Substitutions in a minibinder against a tRNA methyltransferase

The surface this binder covers is made of helices rich in aspartate, a few hydrophobic side chains, and a loop with exposed backbone. It belongs to tRNA (guanine-N(1)-)-methyltransferase from Alphaproteobacteria, and the 75-residue binder meets it with its first two helices. All structures and binding effects here are computed, and only experiments could confirm them.

Target sequence: MLNKSWIAKVITLYPEMFPGTLGCSILGNALRENIWSLEVLNLRDYGVGKHNEVDNTPSGGGPGMVLRPDVIDDAVVAATQNINPADADWSIINLTPRGDPLTQKISLEIAKMKGAILLCGRFEGVDQRVIDKWRMREISIGDFIITGGEIAAQALIDSVVRNLPGVLGNNLSTVDESFSDGLLEYPQYTKPSVWNGKKVPAVLLSGNHNKVRDWKRKKSRELTKNRRPDLLSKLKKNP

Starting binder: SAVLEFVNLRAEASQLLEQLPDDEAEGPAERVLELRERDLELRDRPGNNDAEIRELIRQLRAVVRELQRLVARRQ

This is the structural model for those sequences.
């Protein structure tokens, strides 16, 4: 490929976690084909003192440790290597539970950029001043706590890269997959037509394309109503 | 830029310091810390501080060369 690849620059205390799952299957093939590329910066390298310290106790008290703003700032400066800082096609992202939820829309937006700098937090998080200095976008992968931002960064990269040309083969834009129209995807069936005494819904075997489409839309709305009624509420509000 | 070059060079110093026992690392680590504090102060000033940061780069390169010699003697 002679085209420029989409670039992920990851700042982490655990560089060995990358590429991790991103090196496998479809994402791994895309990485080897240079459709996207991965640069991993070891946050420890920007630590201070003879022990390369990266954290300190939280101001105002409380348990745990917080990543130092001067350490993070140096790592972000290093991540700007070989990019044009005046180019607005880069996003600097802090992966954090307090961030905005990762959505298909966000993944598509980032896929259209040249790349992203992804900060993987540990401990109680990152000093707010450096988040503010770089105007970092804060993104969450869900309402649960994990040990660090590395898994969240992998989820974000996976969701972005699958939207790049050449990664999913011939069906790069599917309007029927989950969240493409703001709803959950309809239930799926395959062979055999009878299993465990249960039949594939007859409409799906009927050959009637209009009835199949209507069934799929009905089921998509039913699943969304039962599992994610908040998504239905969003459809009734400002677009 | 000068700030990027300083940051990269300091990261190299940090990697070398990790390879030394504490008693050999203490002196060079103190010098690296002093240069870093001066860099932070310069970055807080408005305007273009590249010439001043490049002087810090010169001094940091001397520390990195010393660290390289110390690490090499242990191999």

Each step makes substitutions in the baseline, the best binder so far, and is compared with it.

Step 1. Q: The binder's S14, in helix 1, hydrogen-bonds to the target's N52 and D45 backbone. Its R43, in helix 2, forms salt bridges with the target's D73 and D74. What do S14I and R43E do to predicted binding?
A: They impair it greatly, and the baseline stays. No reliable pose emerges. Isoleucine's side chain cannot hydrogen-bond and glutamate would face like charges, so either could be responsible.

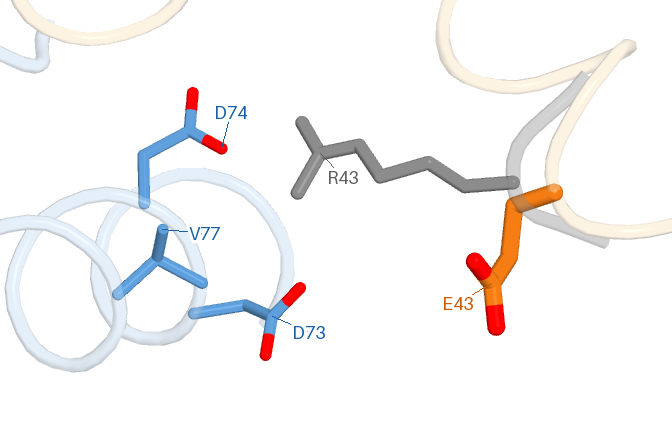
R43E is overlaid on the earlier pose by the target's D73 and D74, with the old side chain gray, the new one orange and target residues blue. Dashes in these pictures mark polar contacts in a single prediction; the text counts only contacts that most of the models share.

Step 2. Q: In helix 1, the binder's V7 rests against the target's Y46, D74 and V77, while E18 hydrogen-bonds to the target's N52. Is the V7L, E18S variant predicted to bind more tightly or more loosely than the baseline?
A: Far more loosely, so it is dropped. The model cannot place it with confidence. Leucine may fit poorly where valine sat, and serine may fall short of N52.

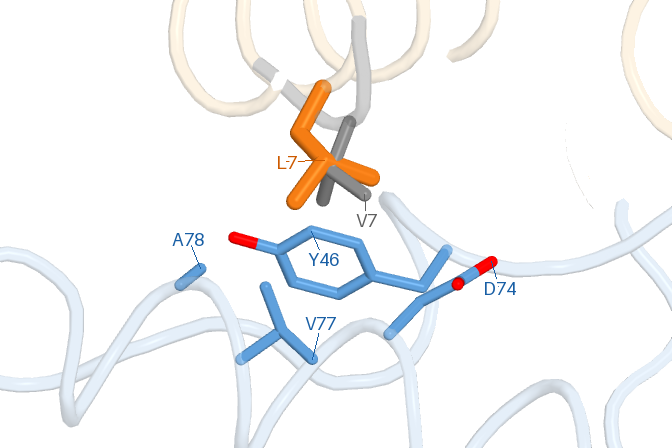
V7L is shown with the target's Y46, D74, V77 and A78.

Step 3. Q: The binder's L17, beside E18, has no lasting contact with the target, and E18 touches the target's N52. Is the L17H, E18R variant likely to gain or lose predicted affinity?
A: Likely to gain, and both substitutions enter the baseline. H17 lies against the target's K50 and hydrogen-bonds to its backbone. R18 contacts the target's R44 and N52 and forms a salt bridge with D45. A new polar contact and a better charge match are both plausible causes.

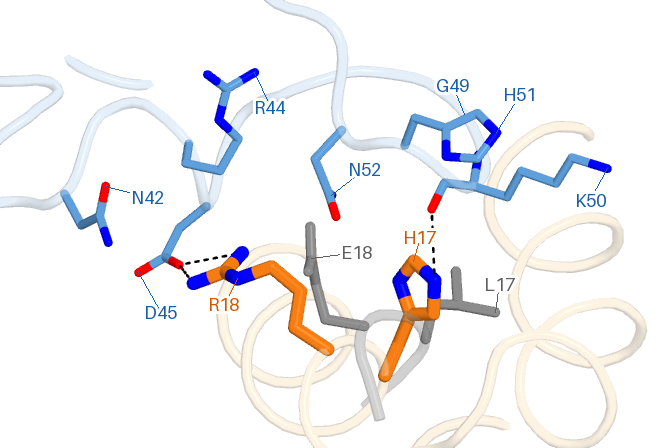
L17H and E18R are shown with the target's R44, D45, K50 and N52.

Step 4. Q: The binder's S14 still bonds to the target's D45 backbone and N52, and R43 still pairs with D73 and D74. How do S14E and R43S affect predicted binding?
A: They weaken it severely and are discarded. With no dependable pose, the reason is an inference: glutamate brings negative charge close to D45, while serine gives up the attraction to the other aspartates.

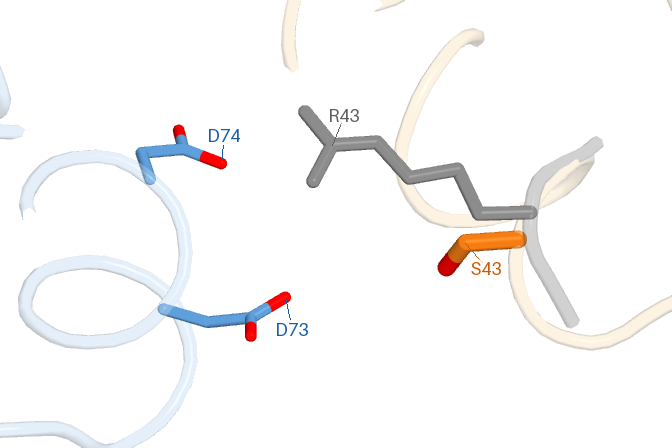
R43S is overlaid on the earlier pose near the target's D73 and D74.

Step 5. Q: The binder's V7 sits against the target's Y46, D74 and V77, and Q15, further along helix 1, hydrogen-bonds to the target's D45. Do V7H and Q15E make a tighter or a looser predicted binder?
A: A much looser one, which is set aside. Its placement is uncertain. Histidine is bulkier and more polar than valine, and glutamate would probably repel the aspartate to which glutamine bonded.

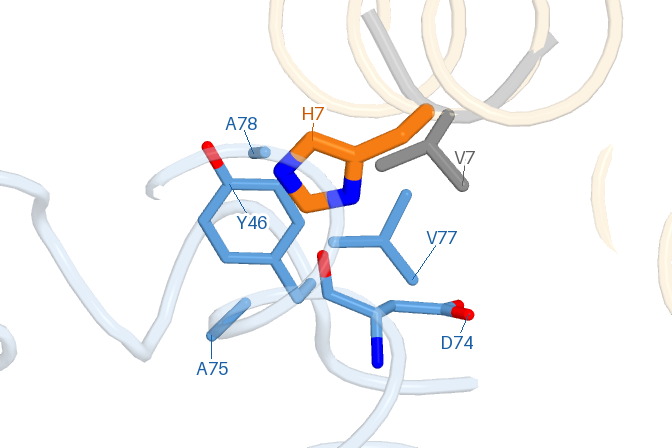
V7H is overlaid on the earlier pose among the target's Y46, D74, V77 and A78.

Step 6. Q: The binder's V7 and A11, a helical turn apart, both touch the target's Y46. Should V7W with A11R be expected to gain or lose affinity?
A: To lose a great deal, so the baseline holds. No convincing complex is found. Both substitutions put large side chains where small ones lay against the tyrosine, which may keep helix 1 from seating.

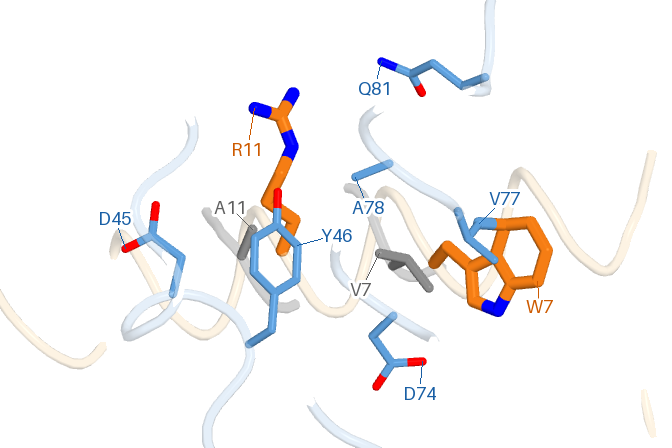
V7W and A11R are shown with the target's D45, Y46, D74 and V77.

Step 7. Q: The binder's R18 contacts the target's R44 and N52 and pairs with D45. E26, in helix 2, forms a salt bridge with the target's K50. What do R18Q and E26D do to modelled binding?
A: They impair it sharply, and neither is kept. The pose is unresolved. Glutamine lacks the charge to pair with D45, and the shorter aspartate may not reach K50.

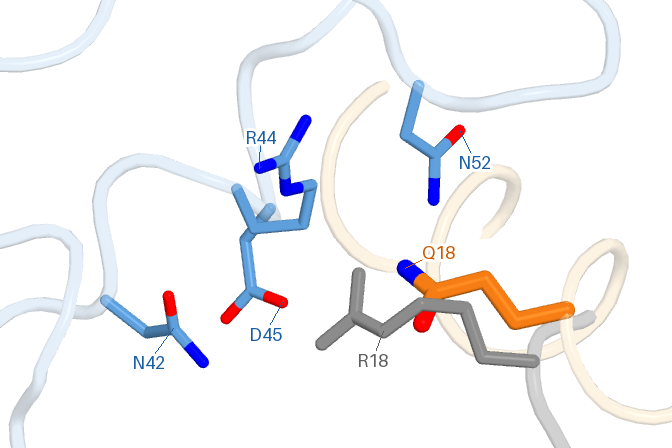
R18Q is shown with the target's R44, D45 and N52.

Step 8. Q: The binder's L4, near the start of helix 1, leans on the target's V77 and Q81, and R18 pairs with the target's D45. Against the baseline, is L4Y with R18E predicted to be tighter or looser?
A: Far looser, and it goes no further. There is no trustworthy pose. Restoring glutamate replaces attraction to D45 with likely repulsion, although the bulky tyrosine could also contribute.

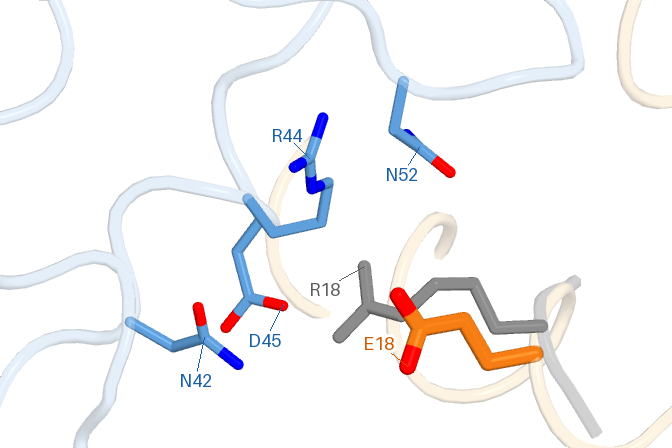
R18E is overlaid on the earlier pose beside the target's R44, D45 and N52.

Step 9. Q: The binder's L4 touches the target's V77 and Q81. R10, also in helix 1, lies against the target's Y46, hydrogen-bonds to the Y46 and G47 backbone, and forms a salt bridge with D74. Is the L4P, R10K variant likely to gain or lose predicted affinity?
A: Likely neither; affinity roughly holds, and the baseline is unchanged. P4 keeps leucine's contacts, and proline is often tolerated in a helix's first turn. K10 retains only the bond to G47, suggesting that arginine's other contacts are dispensable in this pairing.

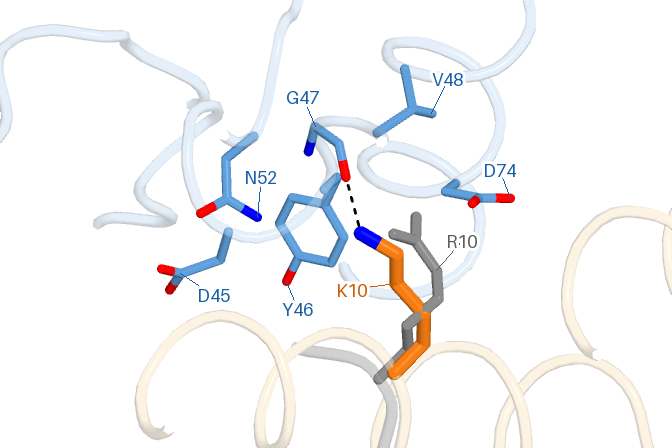
R10K is shown with the target's Y46, G47 and D74.

Step 10. Q: The binder's S14 rests on the target's D45, hydrogen-bonding to its backbone and to N52. What does S14N alone do to predicted binding?
A: It enhances binding greatly and joins the baseline. N14 keeps those bonds, adds one to the target's G47 backbone and settles against N52. The longer, neutral amide probably reaches polar groups that serine cannot.

Nearby, the binder's A11 gains contact with D45 and R18 bonds to N52, while H17 loses its bond to the K50 backbone. The binder's R36 loses contact with the target's V48 but also leaves the like charge of the target's R68.

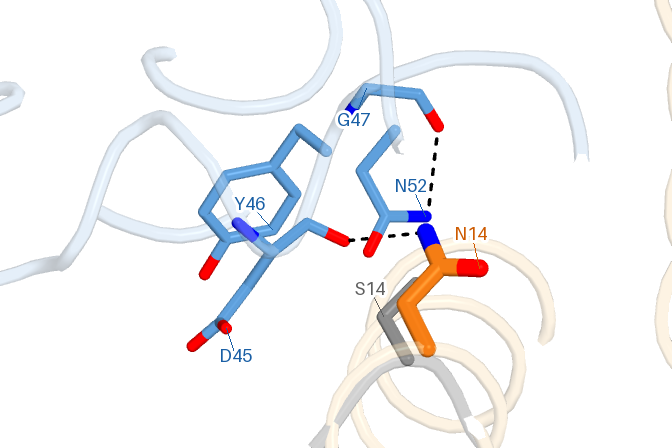
S14N is shown with the target's D45, Y46, G47 and N52.

Step 11. Q: In helix 2, the binder's R36 forms salt bridges with the target's D70 and D74 and bonds to the D70 backbone. D39 has no persistent target contact. Is R36H with D39S a tighter or a looser predicted binder?
A: Tighter, and both are carried forward. H36 hydrogen-bonds to D70 without the salt bridges, and S39 makes no stable contact. The binder's L33 now meets the target's V48 and R10 rests on Y46. N14 bonds to the target's N52 through its backbone instead of its side chain, and R18 lets go of N52. Histidine may allow closer seating, or removing D39 may ease repulsion from the acidic surface; this step cannot separate the two.

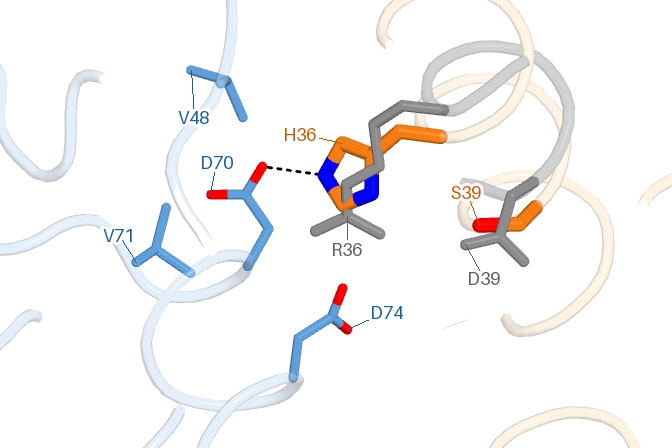
R36H and D39S are shown with the target's V48, D70 and D74.

Step 12. Q: The binder's V7 remains against the target's Y46, D74 and V77, and R43 now pairs with D74 alone. Are V7F and R43N expected to raise or lower affinity?
A: To lower it greatly, so both are left behind. The model finds no credible placement. The aromatic ring may crowd valine's site, and asparagine cannot replace the salt bridge.

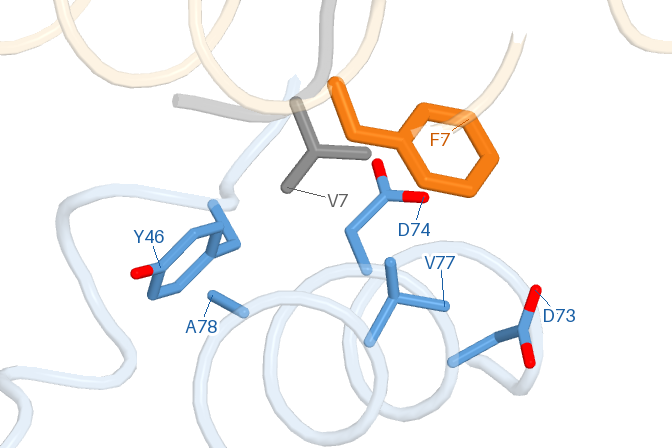
V7F is shown with the target's Y46, D74, V77 and A78.

Step 13. Q: The binder's V7 contacts the target's Y46, D74 and V77, while D22, in helix 2, only grazes the target's H51. How do V7S and D22L change predicted binding?
A: They impair it heavily, and the baseline stands. S7 bonds to the D74 backbone but loses Y46 and V77, and L22 settles against H51. The binder also loses its N8 bond to the target's Q81 and its L33 contact with V48. Serine may be too small and polar for the site, though D22L could share the blame.

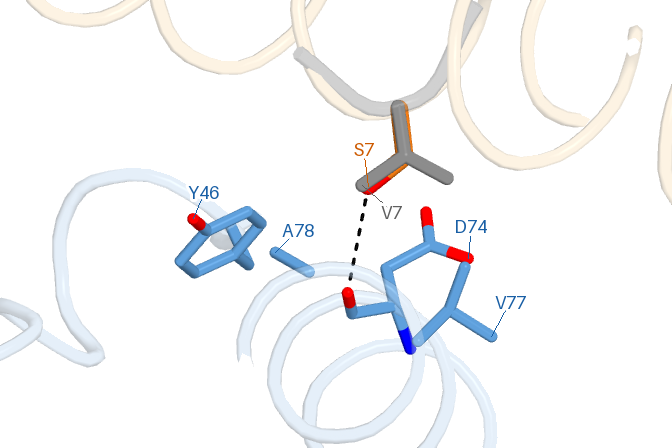
V7S is shown with the target's Y46, D74 and V77.

Step 14. Q: The binder's L4 lies on the target's V77 and Q81, and R43 pairs with the target's D74. Is the L4R, R43Y variant predicted to be tighter or looser than the baseline?
A: Much looser, and it is not retained. No firm pose results. Arginine may sit badly on the nonpolar V77, and tyrosine offers D74 no opposite charge.

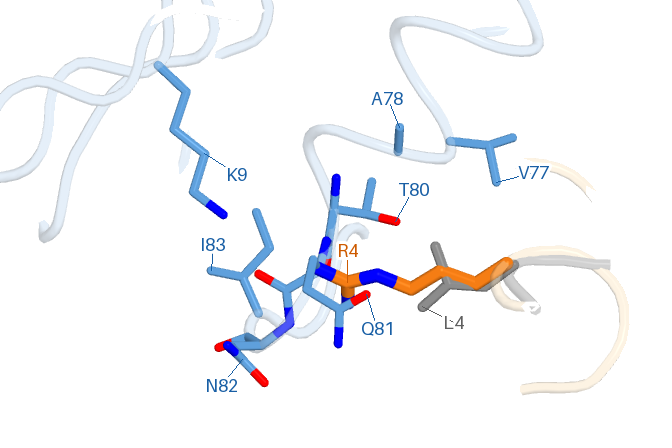
L4R is overlaid on the earlier pose near the target's V77, A78 and Q81.

Step 15. Q: The binder's R10 engages the target's Y46, G47 and D74, and L33, in helix 2, touches the target's V48. Is R10L with L33E likely to gain or lose predicted affinity?
A: Likely to lose substantially, so neither is adopted. L10 merely brushes the target's D45 and D74, E33 still touches V48, and the binder's N8 loses its bond to Q81. Unlike lysine, leucine has neither a positive charge nor a donor for G47, which may matter. So may putting glutamate against a hydrophobic valine.

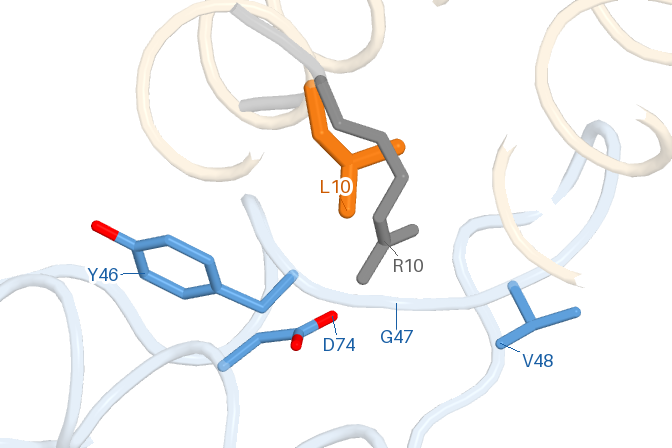
R10L is shown with the target's Y46, G47, V48 and D74.

Step 16. Q: The binder's V7 nestles against the target's Y46, D74 and V77. What does V7L alone do to predicted binding?
A: It impairs binding greatly, and valine stays. L7 touches D74 and V77 but loses Y46, and the binder's N8 no longer bonds to the target's Q81. Gains elsewhere, including a salt bridge from the binder's R43 to D73, do not compensate. The site seems to need valine's compact, branched shape, which fits the losses with histidine, tryptophan, phenylalanine and serine.

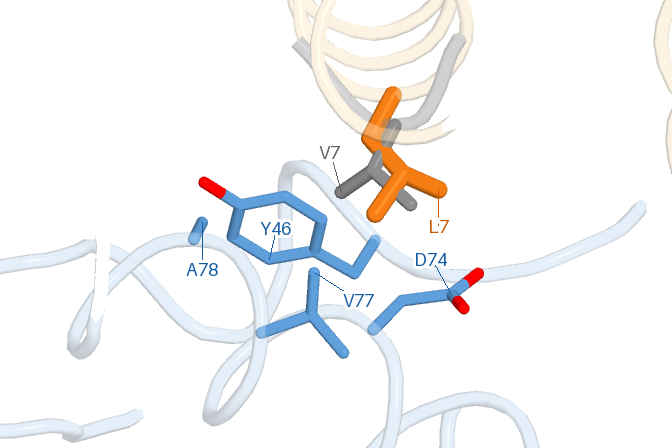
V7L is shown among the target's Y46, D74, V77 and A78.

The best design is the one from step 11, carrying S14N, L17H, E18R, R36H and D39S. It is predicted to bind far better than the start, with a confidently modelled interface.

Final binder: SAVLEFVNLRAEANQLHRQLPDDEAEGPAERVLELHERSLELRDRPGNNDAEIRELIRQLRAVVRELQRLVARRQ

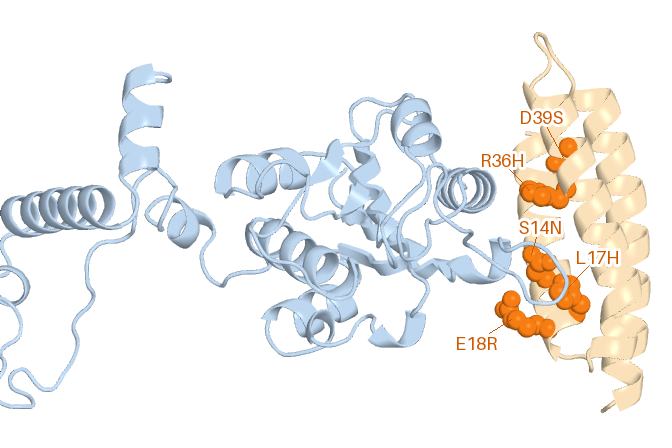
The final complex has the target in pale blue, the binder in pale orange and the side chains that differ from the start as orange spheres.

What does this target want from a binder? On helix 1, the predictions favor valine at position 7, against the target's Y46, D74 and V77, and asparagine at 14, bonding to the D45 and G47 backbone. These preferences rest on single substitutions; the rest come from pairs and are less certain. Position 10 appears to need a positive donor for G47, and position 4 accepts leucine or proline. Alanine at 11, glutamine at 15 and arginine at 18 suit the area around the target's D45, with histidine at 17 beside K50.

On helix 2, the predictions favor leucine at 33 against the target's V48, histidine at 36 by D70 together with serine at 39, and arginine at 43 facing D74. They argue against changing the size or shape of residue 7, adding bulk beside Y46, or placing acidic side chains next to the target's aspartates.